# Reading a minibinder interface on a YARHG domain

The target is a YARHG domain-containing protein from Pseudobutyrivibrio xylanivorans: MLKLKTYMEQVRECTDIAVYCYPIYDTDKRYYEASDFSDDPWIIINIAKNEIYARHGYIFTDPDLYDFFMGQLWYVPTVEAEDFDDSVFNEYERANLQLVSQLDKH

The starting design is a helical minibinder of 91 residues: SELERIAKELIEVVKELEKVKKNPTLKKAKKVHKKLAKVLIKLVLAIRKQAEEVGEEDPYVFVRKNPLAEAIYLTILASMSTARELIDENQ

This is the structural model for those sequences.
Amino acid sequence: MLKLKTYMEQVRECTDIAVYCYPIYDTDKRYYEASDFSDDPWIIINIAKNEIYARHGYIFTDPDLYDFFMGQLWYVPTVEAEDFDDSVFNEYERANLQLVSQLDKH
Amino acid sequence: SELERIAKELIEVVKELEKVKKNPTLKKAKKVHKKLAKVLIKLVLAIRKQAEEVGEEDPYVFVRKNPLAEAIYLTILASMSTARELIDENQ
Repeated sequence: MLKLKTYMEQVRECTDIAVYCYPIYDTDKRYYEASDFSDDPWIIINIAKNEIYARHGYIFTDPDLYDFFMGQLWYVPTVEAEDFDDSVFNEYERANLQLVSQLDKH
Repeated sequence: SELERIAKELIEVVKELEKVKKNPTLKKAKKVHKKLAKVLIKLVLAIRKQAEEVGEEDPYVFVRKNPLAEAIYLTILASMSTARELIDENQ
């Protein structure tokens, strides 16, 4: 079952197609702080972390992540996990990834 | 058009999915899920290309203006969810 998509539709009530057209956060354009995520459940923080990778074509091997991002109009899988190089991240992405990785302790 | 060609391909994959639903196996469910993913990649690339051709850099705006693109997209998402459920049920 597609747990991430189900959560967005049923709990967050994101039924507008816009939820499939944009990343949840602008992690490539601004610095975030822990307080920006304080009301977010683990599943949203996990998505925020992984969409930093997804912007750069990271191919997920986790079936829940794969199915979720494949449903996003902005995601095209192009880079195998073994070939992925974090040098593609800009300064915002690097800082935000460190932050959300600390918050995503599951 | 490219979207009409994608829609025809999707119809054939959905027919295959319906057959798998009647007599599911893990192998068949994985195969049809993979076919749906390939059709979805074709759609996303077609949407980006057609949006660029009309000067619409935002794929969301393009899809909202194109009922065929939206119908194909939503059908693929629903079909992939069904295929995933079959995979999970037959592990």

The site has two neighbouring regions. Binder helix 2 lies along the target stretch from Tyr66 to Pro77, while the following loop and helix 3 face the target's Ile17 to Tyr22. Binder helix 4 reaches both. Every structure here is a computed model, and every statement about binding comes from a prediction rather than an experiment. Each trial edits the best design so far, called the baseline.

## Helices 2 and 3

Trial 1 changes binder Arg48 to Phe and Arg64 to Asn, and the design ranks lower. In the baseline, Arg48 in helix 2 hydrogen-bonds to the backbone of target Trp74, and Arg64 in helix 3 rests against target Ile17. Phe cannot donate that bond, and Asn has less reach. The variant cannot be placed reliably on the target, however, so its contacts are unknown. Neither edit is kept.

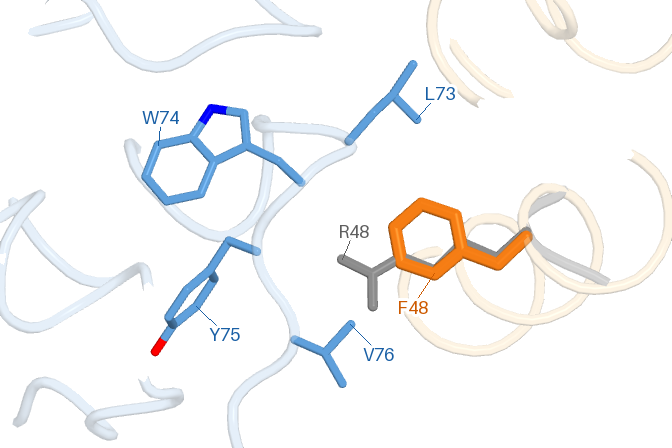
Arg48 to Phe near target Leu73 to Val76, with the variant overlaid on the earlier pose, the old side chain gray, the new one orange and target residues blue. Dashes in these pictures mark polar contacts in a single prediction; some don't hold up in repeat predictions, and the text doesn't count them.

Trial 2 changes Ala37 to Asp and Val44 to Lys, both in helix 2, and predicted binding is greatly improved. Ala37 only grazed the target, whereas Asp37 packs against and hydrogen-bonds to target Tyr66. Val44 touched target Leu73. Lys44 keeps that contact, adds target Met70 and Val76, and hydrogen-bonds to the backbone of Met70, Gln72 and Tyr75. Lysine plausibly suits this spot because its hydrocarbon stem can lie against nonpolar groups while its charged tip meets carbonyl oxygens. The edits share the credit, and both enter the baseline.

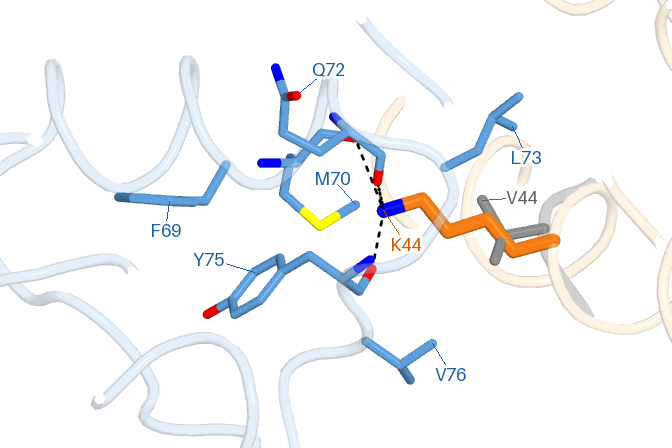
Val44 to Lys among target Met70, Gln72, Leu73, Tyr75 and Val76.

## Helix 4

In trial 3, binder Tyr73 to Met leaves predicted binding essentially unchanged. Met keeps the packing against target Ile17, Tyr20 and Leu73 but cannot make tyrosine's hydrogen bond to the Gly71 backbone. Binder Val63 also gains contact with Ile17. In this setting, nonpolar packing seems sufficient. The baseline keeps Tyr.

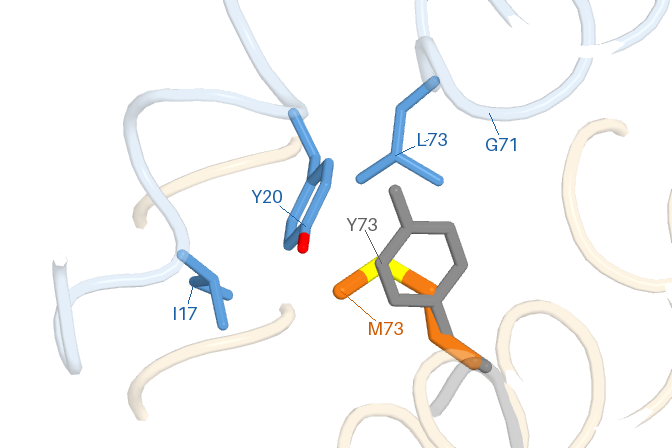
Tyr73 to Met beside target Ile17, Tyr20, Gly71 and Leu73.

Trial 4, binder Glu70 to Asp, ranks about level with the baseline. Both acids only brush target Ile17, so shortening the side chain probably has little to disturb. Glu stays.

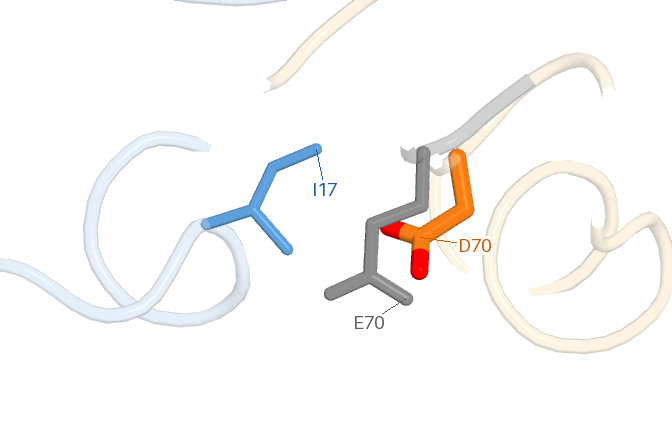
Glu70 to Asp near target Ile17.

With binder Tyr73 to Arg in trial 5, predicted binding again hardly moves. Arg loses target Ile17 but retains the packing on Tyr20 and Leu73 and the bond to the Gly71 backbone. Its long stem and polar end apparently cover much of tyrosine's role. Nearby, contact with target Met70 passes from binder Lys44 to Asp37. The edit is not adopted.

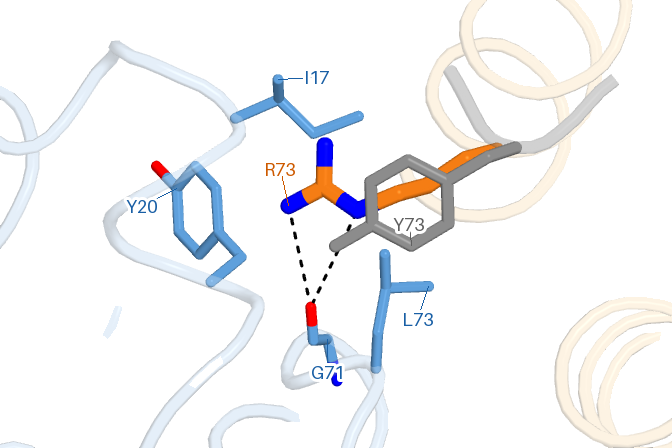
Tyr73 to Arg with target Ile17, Tyr20, Gly71 and Leu73.

Trial 6 changes binder Leu77 to Phe, with no real effect on predicted binding. The ring keeps leucine's contact with target Tyr20 and extends to Gly71. Binder Tyr60 also gains a bond to the backbone of target Leu73, and binder Arg64 meets Ala18. Extra contacts need not raise a design's rank, and Leu remains.

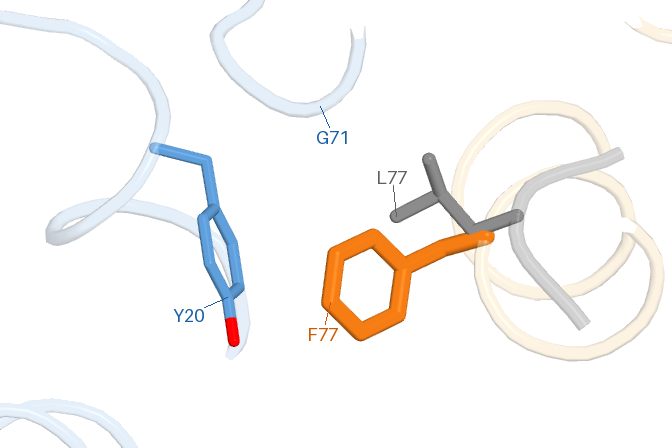
Leu77 to Phe against target Tyr20 and Gly71.

## The loop and its flanking helices

Trial 7 combines Asp58 to Tyr in the binder's loop with Ser81 to Met in helix 4, and is predicted to strengthen binding. Asp58 packed against and hydrogen-bonded to target Tyr22. Tyr58 spreads across target Tyr22, Pro23 and Trp74 and hydrogen-bonds to Arg55, a natural fit for an aromatic ring with a polar tip. Binder Pro59 now meets target Cys21, and binder Glu57 forms a salt bridge with Lys29, although it also approaches the like-charged Asp28. Position 81 has no lasting target contact in either form, so Tyr58 is the likelier cause, but it is not tested alone. Both edits are carried forward.

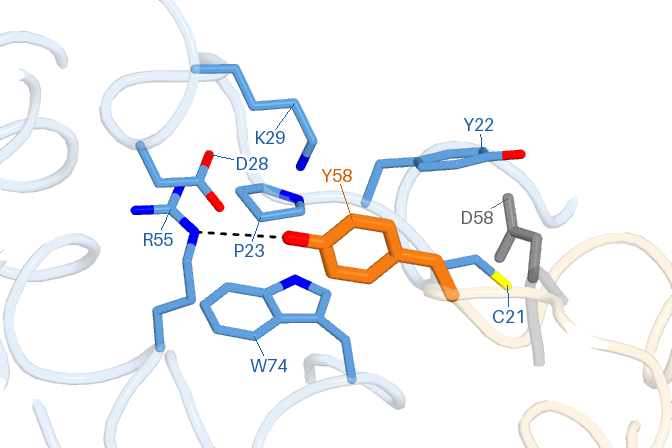
Asp58 to Tyr near target Tyr22, Pro23, Arg55 and Trp74, with the old binder overlaid on the new pose.

Trial 8 changes Lys44 to Gln in helix 2 and Arg84 to Gln in helix 4, and the design ranks far lower. Gln44 still bonds to the backbone of target Met70, Gln72 and Tyr75, but loses the packing on Tyr75 and carries no charge. Arg84, by now only skimming target Asp67, gives way to a Gln with no stable contact. Lost positive charge at either position could matter. The baseline stands.

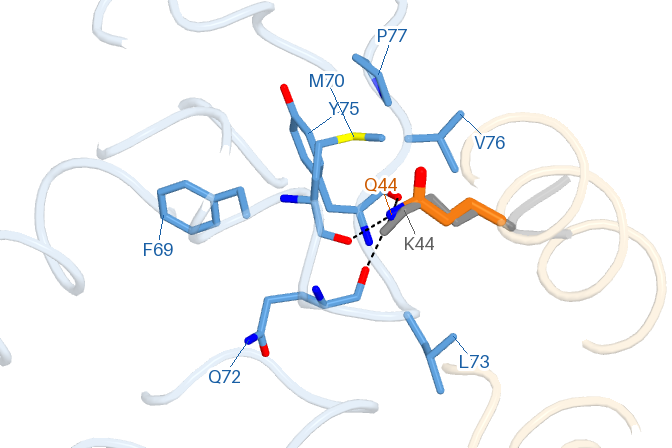
Lys44 to Gln beside target Met70, Gln72 and Tyr75.

Trial 9, Leu43 to Arg in helix 2 with Arg84 to His, is predicted to diminish binding sharply. Position 43 stays at the fringe of target Leu73, and His84 gains a hydrogen bond to target Asp67. Meanwhile binder Pro59 loses target Cys21, and binder Tyr73 loses Ile17. The contacts at the edited positions do not explain the drop, and both edits are discarded.

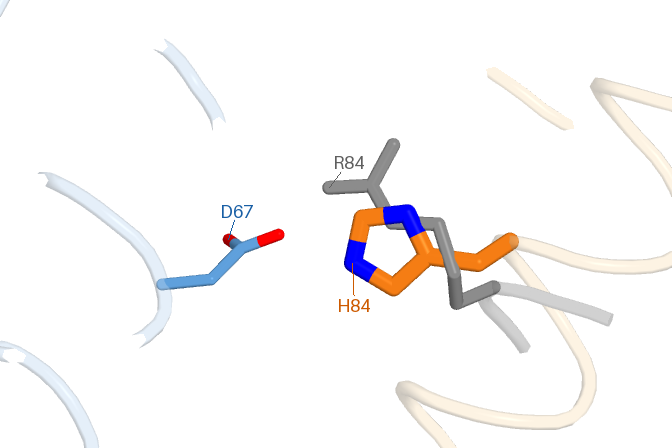
Arg84 to His near target Asp67.

Trial 10 tries binder Tyr73 to Met on the newer baseline, and predicted binding is greatly reduced. Met touches target Ile17 and Leu73 but loses Tyr20 and Gly71, including the backbone bond. Binder Arg64 gains Ile17 and a salt bridge to target Asp16, while binder Arg48 loses Val76 and Glu57 loses its bridge to Lys29. The same edit was neutral in trial 3, where Met still reached Tyr20, so its effect appears to depend on how the rest of the binder sits. Tyr is retained.

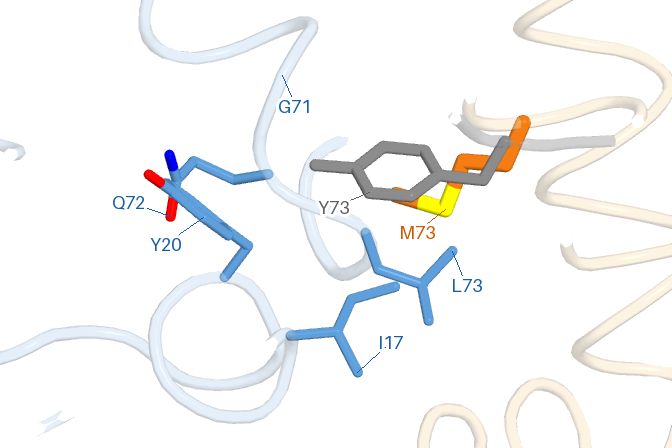
Tyr73 to Met among target Ile17, Tyr20, Gly71 and Leu73.

## Around target Asp67 and Met70

In trial 11, Asp37 to Trp in helix 2 ranks much lower. Trp packs against target Tyr66, Asp67 and Met70 but gives up the hydrogen bond to Tyr66. Binder Ile41 loses target Pro77, and binder Tyr73 loses its packing on Gly71. The bulky ring may push neighbouring parts of the binder out of place. Asp stays.

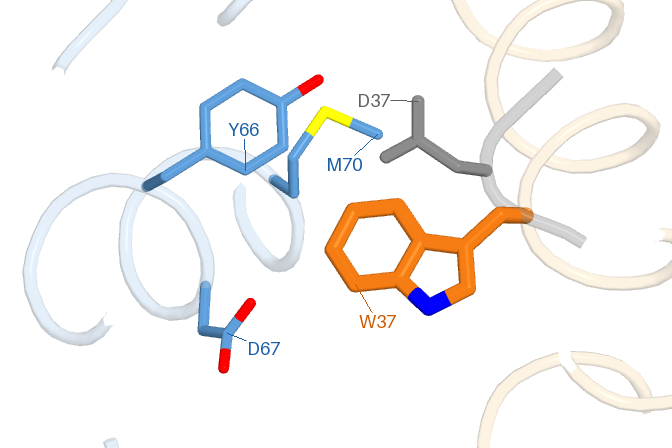
Asp37 to Trp against target Tyr66, Asp67 and Met70.

Trial 12, Met80 to Arg in helix 4, is predicted to boost binding. Met80 had no persistent contact with the target. Arg80 lays its stem against target Met70 and forms a salt bridge with Asp67, which likely accounts for the gain. Binder Asp37 picks up Met70 and binder Leu77 meets Tyr20. Asp37's bond to Tyr66 and Tyr73's packing on Gly71 both disappear, suggesting that neither is essential. Arg80 joins the baseline.

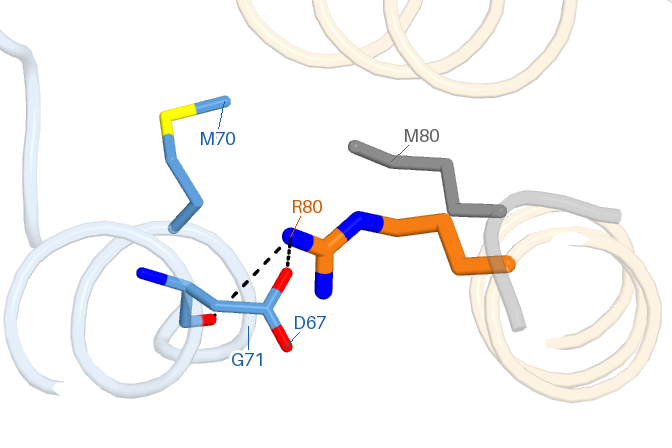
Met80 to Arg with target Asp67, Met70 and Gly71.

## The Tyr22 patch and the target's backbone loop

Trial 13 changes binder Tyr58 to Lys, which is predicted to weaken binding. Lys only grazes target Tyr22, giving up Pro23, Trp74 and the bond to Arg55. Binder Pro59 also loses Cys21 and Trp74, though binder Tyr73 gains a bond to the target's Leu73 backbone. A flexible, charged chain seems a poor substitute for a ring on this patch, so Tyr58 remains.

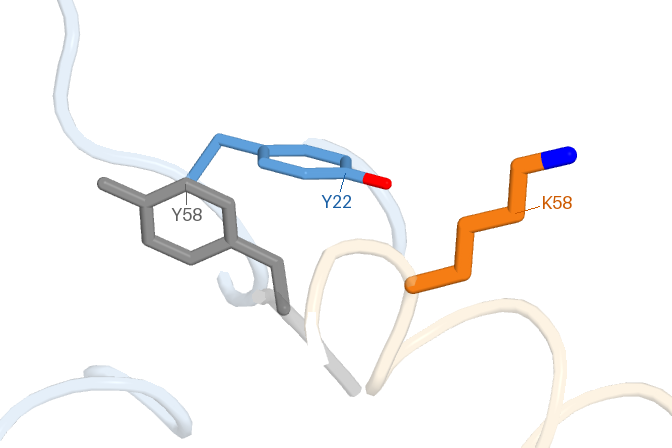
Tyr58 to Lys near target Tyr22, with the old binder overlaid on the new pose.

Trial 14 pairs binder Lys44 to Arg with Leu77 to Ile, and the design ranks far below the baseline. Arg44 reaches the same target residues as Lys, while Ile77 trades target Tyr20 for Gly71. Binder Ile47 loses target Leu73, Tyr58 loses its bond to Arg55, and Pro59 loses Trp74. Arginine's broader head or isoleucine's branching may shift the fit, but the trial cannot separate them. Neither is kept.

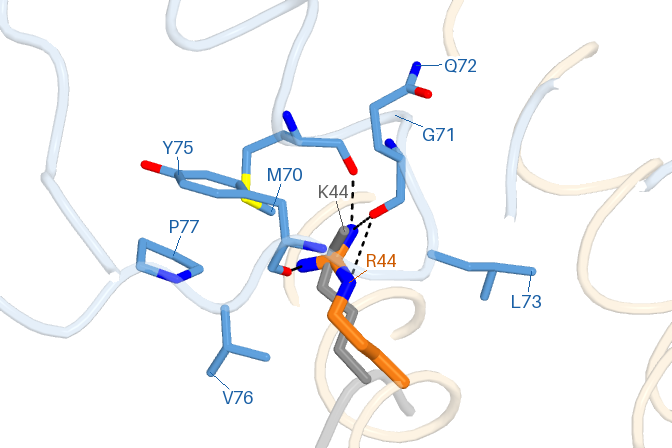
Lys44 to Arg among target Met70, Gln72, Leu73, Tyr75 and Val76.

In trial 15, Tyr60 to Phe in helix 3 leaves predicted binding about the same. Both rings pack against target Ile17, Ala18, Cys21 and Tyr22, so the hydroxyl appears dispensable. The baseline keeps Tyr.

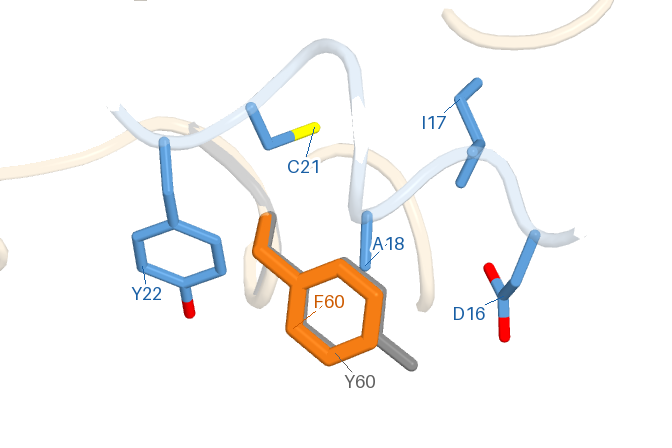
Tyr60 to Phe against target Ile17, Ala18, Cys21 and Tyr22.

Trial 16 changes binder Tyr58 to Met and Tyr60 to Gln, and predicted binding is severely reduced. Each new side chain touches only target Tyr22, leaving the rest of the rings' footprint uncovered. Binder Glu57 loses its salt bridge and Ile47 loses target Leu73, while Arg48 regains its bond to the Trp74 backbone. Lost aromatic packing is the likely cause, though each position's share is unknown. Both edits are dropped.

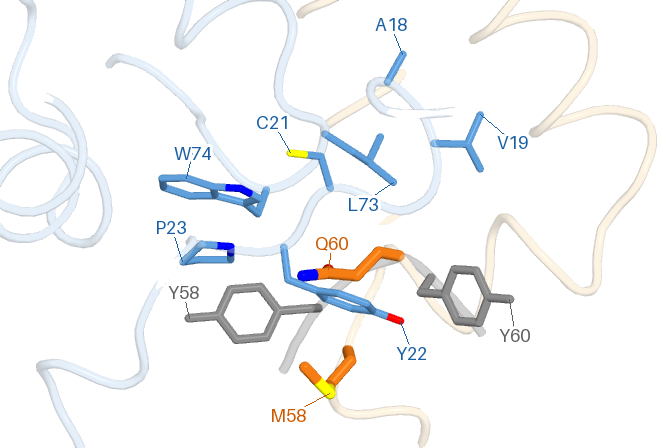
Tyr60 to Gln and Tyr58 to Met near target Ala18, Cys21, Tyr22, Pro23 and Trp74.

## What this target wants

The best design comes from trial 12 and carries Ala37 to Asp, Val44 to Lys, Asp58 to Tyr, Met80 to Arg and Ser81 to Met. It ranks far higher than the start, and its interface is predicted with confidence.

Its sequence is: SELERIAKELIEVVKELEKVKKNPTLKKAKKVHKKLDKVLIKLKLAIRKQAEEVGEEYPYVFVRKNPLAEAIYLTILASRMTARELIDENQ

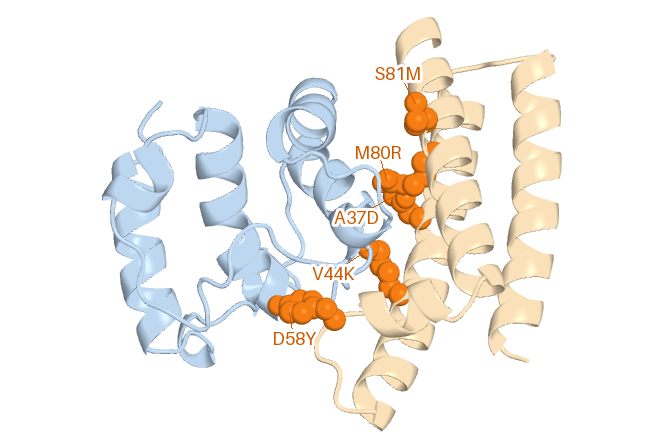
The final complex, with the target pale blue, the binder pale orange and side chains that differ from the start as orange spheres.

The predictions favor Lys at binder position 44, reaching the backbone of target Met70, Gln72 and Tyr75, with nonpolar binder residues 40, 41, 45 and 47 packed around it. They favor Arg80 against target Asp67 and Met70, Tyr58 over target Tyr22, Pro23 and Trp74, and either Tyr or Phe at binder position 60. At position 73, Tyr is the safest choice: the tolerated replacements both preserved contact with target Tyr20. Binder position 77 accepts Leu or Phe, and position 70 either acid.

The predictions argue against Trp at 37, Lys at 58 and removing the rings at 58 and 60 together. Replacing Lys44, Arg84 or Arg48 also calls for caution, although those losses all come from paired edits. A substitution that looks harmless on one baseline needs checking again once the surrounding interface changes.